# Side-chain preferences of an antibody Fv against a Leptospira anti-sigma factor antagonist

The surface covered by the antibody on the Leptospira anti-sigma factor antagonist was formed by helices and their neighbouring loops, and mixed aliphatic side chains with polar and charged ones.

Target sequence: MNEDKIGIRSEEIGNKMIVHVQGNLDVHNTHKIEKDLLTLVSSSGKSVIFNLSEVPFISSAGLRLLVTTLRHCQEQKISIAICGLQPAVEKVFDIIGMQQLFTIYPDLDAALK

Starting Fv: VH: QVQLVQSGAEVKKPGASVKVSCKASGYTFTRFIINWVRQATGQGLEWMGWIYIGKGFTGYAQKFQGRVTMTRNTSISTAYMELSSLRSEDTAVYYCARPLDLLRYDALGYWGQGTTVTVSS VL: QSVLTQPPSVSAAPGQKVTISCSGSSSNIGDGDVSWYQQLPGTAPKLLIYDSNERASGIPDRFSGSKSGTSATLGITGLQTGDEADYYCGTGDKSMAGANVFGGGTKLTVL

Predicted complex (target, then binder):
């Protein structure tokens, strides 16, 4: 796995900030995404969509940091949605009931409607 | 107050099956996975698999694929592990275990008392 | 064979310190968090450490855990005769969400 190549980029579309994540969410990369996520959300306003279509794997530690961060954002009244899960990540999300915590769309187009 | 209480000891002949139960209390049973782990006398812990109680999905260790079946009955808060085609090397203490919490699903925070299964002719 | 490697035994006198190592790989310890379990004779395992370095509820602070790379360490200070037990490390594995892999166990003798 390419540990040095988690990519985070953002773009604004309408009143939403889209955060694109690329690479594995393992223990090494989740600390980066947590810091980058908090920075982006603090600058974004009220609505954020996480596009995980380029995330092939998430570890249990990476998942824990991600969920904690996203739940914190929801507590600050930031609207959060997730889109584009690959099959392996979707199974992890199912096991922990991620769908009960966050709105999940099949792809970015669905999330933008 | 989370408790996992397992069924009693079993003695089986080679070729038979055994079904061990694990009754849960003190938490919302359907929200968690239940793991099954066994331990032969004088040996280490061996993970067998999990069942997600809410939807009944399972994940089995490769060694037990085809011989193990994990099920649950949510109306009585009980999980089950059935191991078929028993052999003498299946003699062990069988444990059920629940994760510490939802996000730490691979840290086993709560364990049943264990069920001894003896396979002998 | 166990996926994670632990020394088969360690010993030390009451009041002393001991460490127990656990070696794995990038597919397990390297990517995830390590748990440690204590198993007293005739009992079920008990969670001591989760998240590699956090003590479970009720565990005294003389138990500690750490992780570096693909290895983890359990430290026990102020050894007591009641600490005589088998100790297991455990973690997840990239092969399956929810899978657990364990070390072979370390028997601690308090002399």
């Amino acid at each position: 796995m390419n540990e040095d190549k988690i990519g985070i980029r953002s773009e604004e579309i309408g009143n939403k900030m889209i955060v694109h994540v690329q690479g594995n969410l393992d223990v090494h990369n989740t600390h980066k995404i947590e810091k980058d996520l908090l920075t982006l959300v603090s600058s974004s306003g009220k609505s954020v969509i996480f596009n995980l279509s380029e995330v092939p794997f998430i570890s249990s530690a990476g998942l824990r940091l991600l969920v904690t961060t996203l739940r914190h954002c929801q507590e600050q009244k930031i609207s959060i949605a997730i889109c584009g899960l690959q099959p392996a990540v979707e199974k992890v999300f199912d096991i922990i009931g991620m769908q009960q915590l966050f709105t999940i769309y099949p792809d970015l187009d669905a999330a933008l409607k | 107050q989370v408790q996992l209480v397992q069924s009693g000891a079993e003695v089986k002949k080679p070729g038979a099956s055994v079904k061990v139960s694990c009754k849960a209390s003190g938490y919302t049973f359907t929200r968690f996975i239940i793991n099954w782990v066994r331990q032969a006398t004088g040996q280490g812990l061996e993970w067998m698999g999990w069942i997600y109680i809410g939807k009944g999905f399972t994940g089995y260790a490769q060694k037990f694929q085809g011989r193990v079946t994990m099920t649950r009955n949510t109306s009585i808060s009980t999980a089950y592990m059935e191991l078929s085609s028993l052999r003498s090397e299946d003699t062990a203490v069988y444990y059920c275990a629940r994760p510490l919490d939802l996000l730490r699903y691979d840290a086993l925070g709560y364990w049943g008392q264990g069920t001894t299964v003896t396979v002998s002719s | 064979q166990s996926v994670l490697t632990q020394p088969p035994s360690v010993s030390a006198a009451p009041g002393q310190k001991v460490t127990i190592s656990c070696s794995g790989s990038s597919s397990n310890i390297g990517d995830g968090d390590v748990s440690w379990y204590q198993q007293l004779p005739g009992t079920a395992p008990k969670l001591l450490i989760y998240d590699s370095n956090e003590r479970a509820s009720g565990i005294p602070d003389r138990f500690s855990g750490s992780k570096s790379g693909t290895s983890a360490t359990l430290g026990i200070t102020g050894l007591q005769t009641g600490d005589e037990a088998d100790y297991y490390c455990g973690t997840g594995d990239k092969s399956m969400a929810g899978a657990n892999v364990f070390g072979g166990g370390t028997k601690l003798t308090v002399l």

Binder residues are labelled heavy or light, and numbering is sequential along each chain. All structures and outcomes were computed, and none was confirmed by experiment. Each mutant was built on the best design so far, termed the template, and compared with it.

## 1. Heavy R104I

Versus the template, heavy R104I was predicted to bind worse. This CDR-H3 arginine had rested against target R64 despite their like charges. Isoleucine removed that pairing, but the mutant could not be placed reliably on the target, leaving the loss unexplained. Arginine was retained.

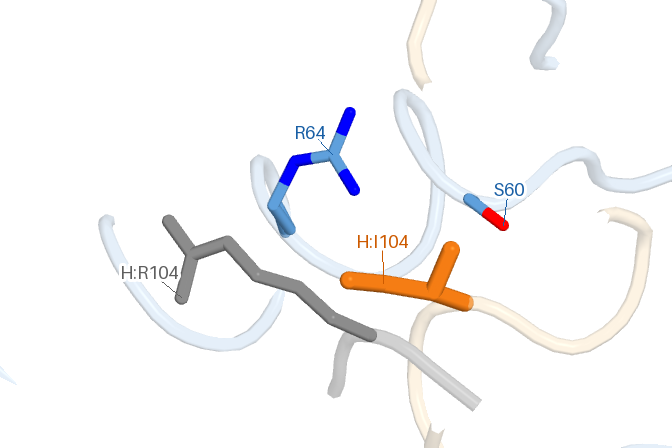
Heavy R104I near target S60 and R64, with the old side chain in gray, the new one in orange and target residues in blue. Each close-up shows one of several predicted models, with close polar atoms joined by dashes; the text follows the consensus of the predictions, so the two can differ.

## 2. Heavy Y105P

The predicted affinity of heavy Y105P trailed that of the template. The tyrosine, also in CDR-H3, had lain against target S60 and I96, whereas proline gave no dependable binding geometry. Proline offers less packing surface and restricts the backbone, and either property may have contributed.

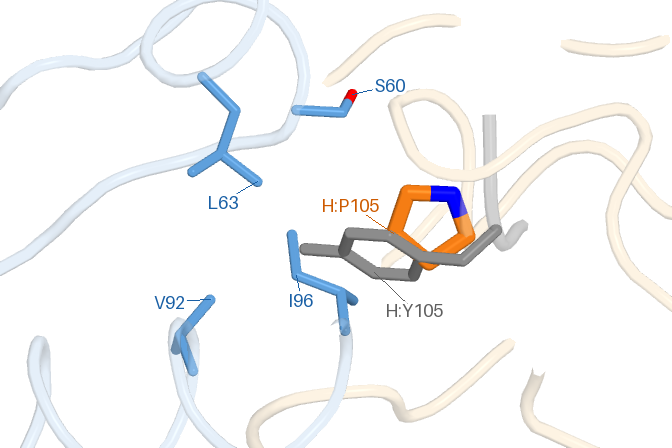
Heavy Y105P with target S60, L63, V92 and I96.

## 3. Heavy L103K

Heavy L103K weakened the modelled interaction with the target. In the template, this CDR-H3 leucine contacted target R64, V67 and I96. The mutant's contacts were uncertain, but a positive charge would plausibly be ill suited to a largely nonpolar site bordered by an arginine.

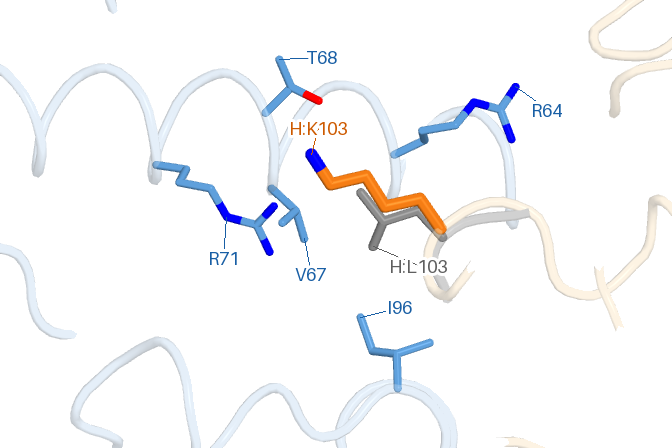
Heavy L103K laid onto the template's pose, with target R64, V67, T68, R71 and I96.

## 4. Heavy L103I

Mutant heavy L103I was classed as affinity-lowering in the prediction. Leucine's contacts with target R64, V67 and I96 gave way to a complex too uncertain to interpret. Since isoleucine is similarly hydrophobic but branches nearer the backbone, the site probably depended on shape as well as nonpolar character. Leucine stayed.

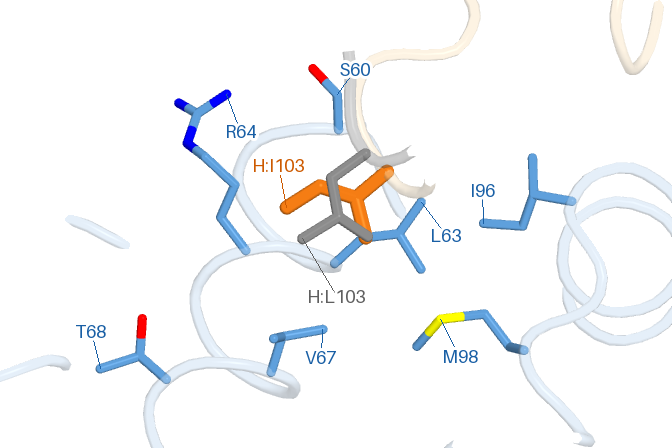
Heavy L103I among target residues including L63, R64, V67 and I96.

## 5. Heavy D106I

Relative to the template, heavy D106I was expected to bind less well. The CDR-H3 aspartate had formed a hydrogen bond with target S60, which an isoleucine side chain cannot do. Losing this bond was a reasonable explanation, although the mutant yielded no trustworthy structure to support it.

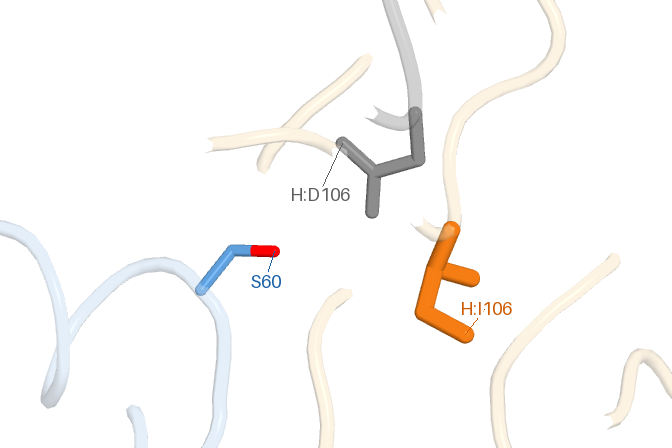
Heavy D106I with target S60.

## 6. Light K94V

The computed affinity of light K94V roughly equalled that of the template. Lysine and valine at this CDR-L3 position each leaned on target F57, suggesting that the contact relied on aliphatic carbons more than on charge. Elsewhere, heavy L103 gained contact with target L63 and heavy Y105 with target I95, while heavy K55 lost its packing and salt bridge with target D94. These shifts may have offset one another, and the mutation was not kept.

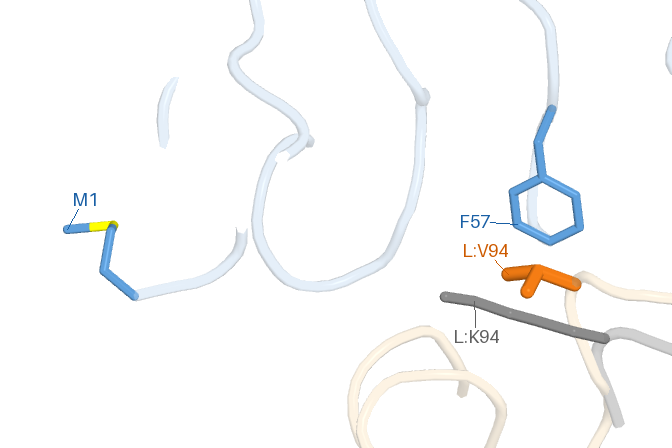
Light K94V with target M1 and F57.

## 7. Light K94W

The predicted effect of light K94W was to weaken the interaction. Where lysine had settled against target F57, tryptophan left the binding arrangement unresolved. Its rigid ring system may have been too bulky for a space that accepted lysine or valine. The starting design remained the template.

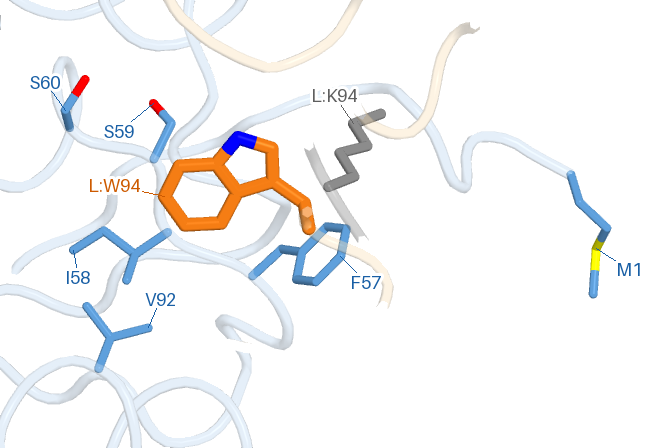
Light K94W with target residues including F57, I58, S59 and V92.

## 8. Light D31S

Mutant light D31S was predicted to be affinity-enhancing. The CDR-L1 aspartate had pressed against target D26, bringing negative charges together, whereas serine only grazed target D26, V27 and S59. Relief of repulsion by a small, neutral side chain was the likely benefit. Heavy L103 also gained a backbone hydrogen bond to target R64, while heavy K55 lost its packing against target D94. The mutant became the template.

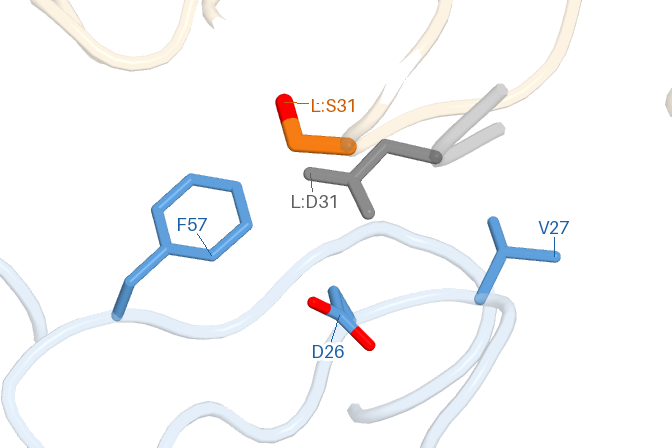
Light D31S with target D26, V27 and F57.

## 9. Heavy Y105E

Against the new template, heavy Y105E was predicted to bind far worse. Tyrosine here had nestled against target S60, L63 and V92, and no credible placement emerged with glutamate. Burying a carboxylate beside leucine and valine would strip away its water without supplying a countercharge, which could account for the large penalty.

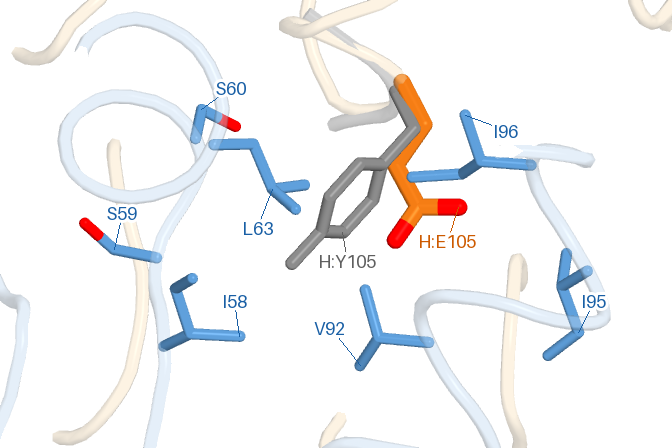
Heavy Y105E among target residues including S60, L63, V92 and I96.

## 10. Heavy F57D

The modelled affinity conferred by heavy F57D exceeded that of the template. The CDR-H2 phenylalanine had lain against target D94, while the aspartate formed a salt bridge with target K91. This charged stretch of helix apparently suited a complementary charge better than an aromatic ring. Light A97 also came into contact with target K91, although the backbone hydrogen bond from heavy L103 to target R64 disappeared. The mutation was carried forward.

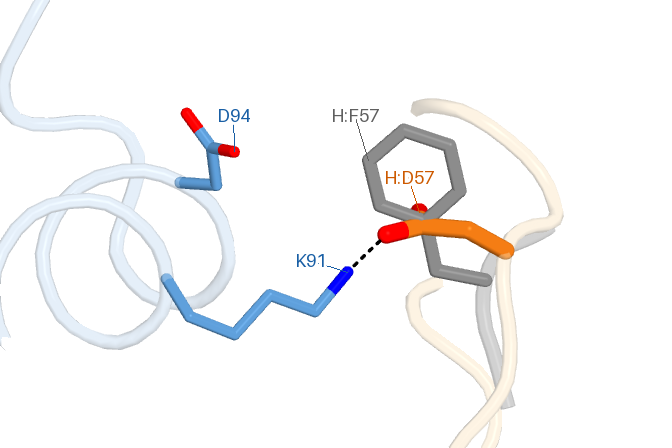
Heavy F57D with target K91 and D94.

## 11. Light G32N

Light G32N strengthened the computed interaction with the target. The CDR-L1 glycine had only brushed target V27 and S59, and asparagine extended this faint contact to target F57. Heavy L103 regained its backbone hydrogen bond to target R64. The local contacts did little to explain the gain, though replacing a flexible glycine may have steadied the loop. The mutation joined the template.

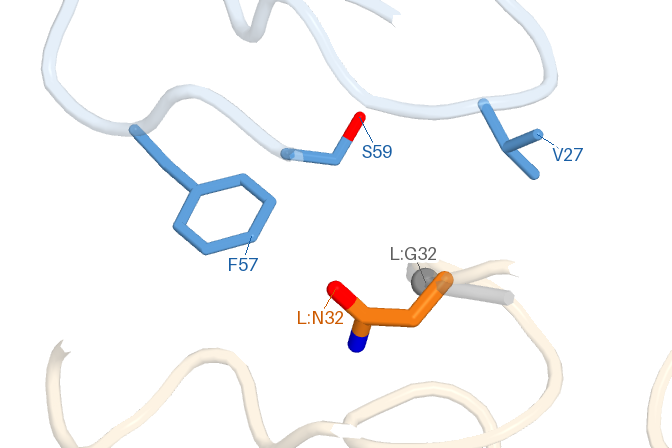
Light G32N with target V27, F57 and S59.

## 12. Light K94Y

Mutant light K94Y was modelled as affinity-lowering. Tyrosine preserved the contact that lysine made with target F57, so no lost partner accounted for the decline. Taken with the valine and tryptophan mutants, the result suggested that large aromatic side chains fitted this position poorly.

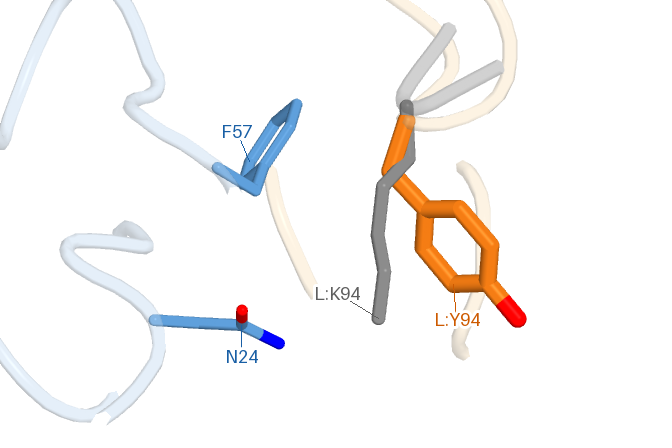
Light K94Y with target N24 and F57.

## 13. Heavy L102K

Compared with the template, heavy L102K was predicted to bind about equally well. The CDR-H3 leucine had scarcely reached target I96, whereas lysine lay against it and hydrogen-bonded to its backbone. However, the backbone hydrogen bond of heavy L103 moved from target R64 to S60, and hydrogen bonds were lost between heavy Y105 and the target I58 backbone and between heavy D106 and target S60. The local gain seemed to be cancelled along the loop, and leucine was kept.

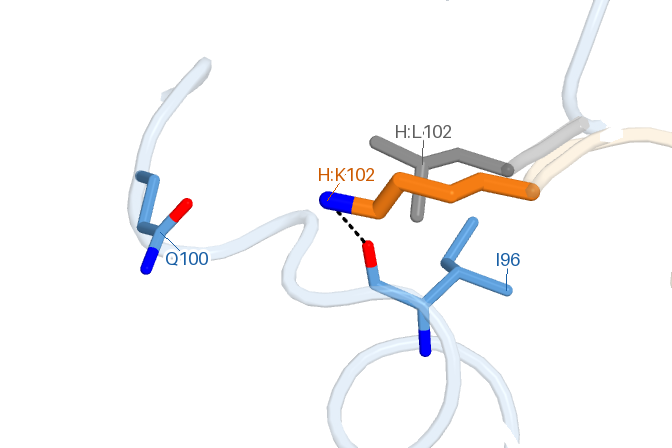
Heavy L102K with target I96 and Q100.

## 14. Light D51L

The expected affinity of light D51L fell below that of the template. The CDR-L2 aspartate had formed a salt bridge with target R64, which leucine merely skimmed. Heavy R104 also lost contact with that arginine, and heavy Y105 lost its hydrogen bond to the target I58 backbone. The acid may therefore have both balanced the charge of target R64 and positioned it against CDR-H3.

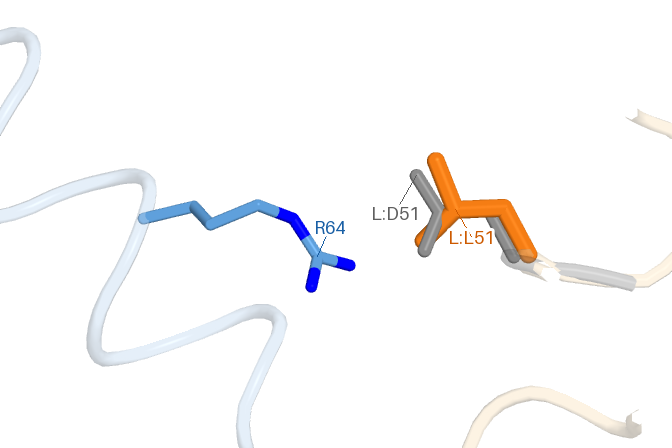
Light D51L with target R64.

## 15. Heavy R31N

Heavy R31N left the predicted interaction essentially unchanged. This CDR-H1 arginine had made only glancing contact with target Q100, and asparagine had no persistent partner. The position appeared peripheral, and the mutation was not adopted.

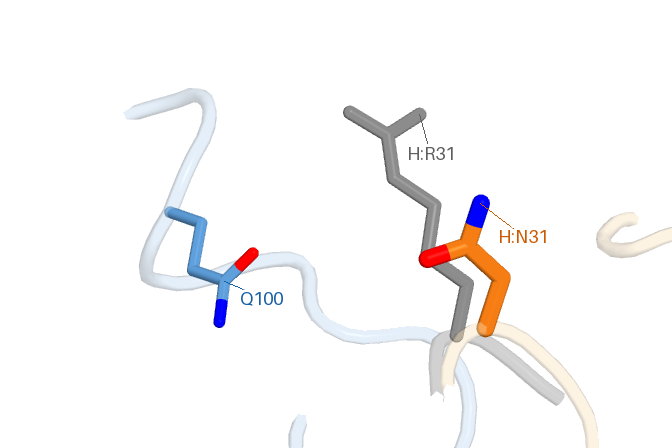
Heavy R31N with target Q100.

## 16. Heavy Y105M

Mutant heavy Y105M was computed to be affinity-preserving. Tyrosine had contacted target S60, L63, V92 and I96 and hydrogen-bonded to the target I58 backbone. Methionine instead rested on target I95, and heavy D106 lost its hydrogen bond to target S60. Set beside proline and glutamate, this suggested that a sizeable hydrophobic side chain mattered more than the ring or its hydroxyl. The template was unchanged.

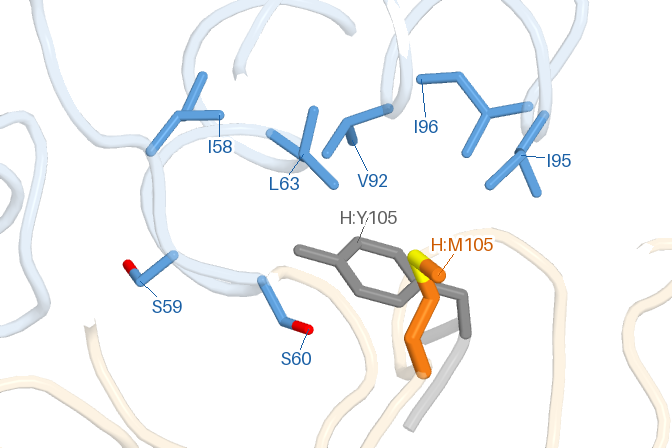
Heavy Y105M among target residues including I58, S60, V92, I95 and I96.

## The resulting design and the target's preferences

The best design was light D31S + heavy F57D + light G32N. It was predicted to bind far better than the starting Fv, and its interface was modelled with moderate confidence.

Final Fv: VH: QVQLVQSGAEVKKPGASVKVSCKASGYTFTRFIINWVRQATGQGLEWMGWIYIGKGDTGYAQKFQGRVTMTRNTSISTAYMELSSLRSEDTAVYYCARPLDLLRYDALGYWGQGTTVTVSS VL: QSVLTQPPSVSAAPGQKVTISCSGSSSNIGSNDVSWYQQLPGTAPKLLIYDSNERASGIPDRFSGSKSGTSATLGITGLQTGDEADYYCGTGDKSMAGANVFGGGTKLTVL

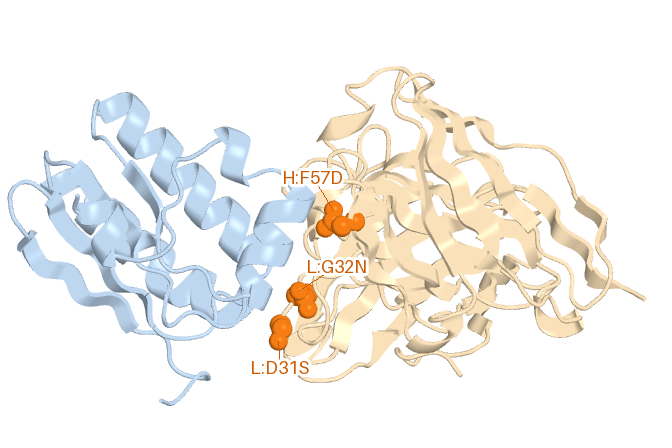
The whole final complex, with the target in pale blue, the binder in pale orange and the side chains that differ from the start as orange spheres.

The predictions favoured a hydrophobic centre, with leucine at heavy 103 against target R64 and V67, and tyrosine or methionine at heavy 105 on the neighbouring nonpolar patch. Heavy I33, W50 and Y52 covered target I95 but were never varied.

Around this centre, they favoured acids facing target R64, supplied by light D51 and the untested light D33. Aspartate was also preferred at heavy 57, although its salt bridge to target K91 was not evident in the final model. Near target D26 and V27, neutral polar residues were favoured, namely serine at light 31 and asparagine at light 32. Heavy R104 and D106 were each preferred to isoleucine, while light 94 accepted lysine or valine.

The features to avoid, on these predictions, were an acid beside target D26, large aromatics at light 94, lysine or isoleucine at heavy 103, proline or glutamate at heavy 105, and nonpolar replacements for the aspartates at light 51 and heavy 106.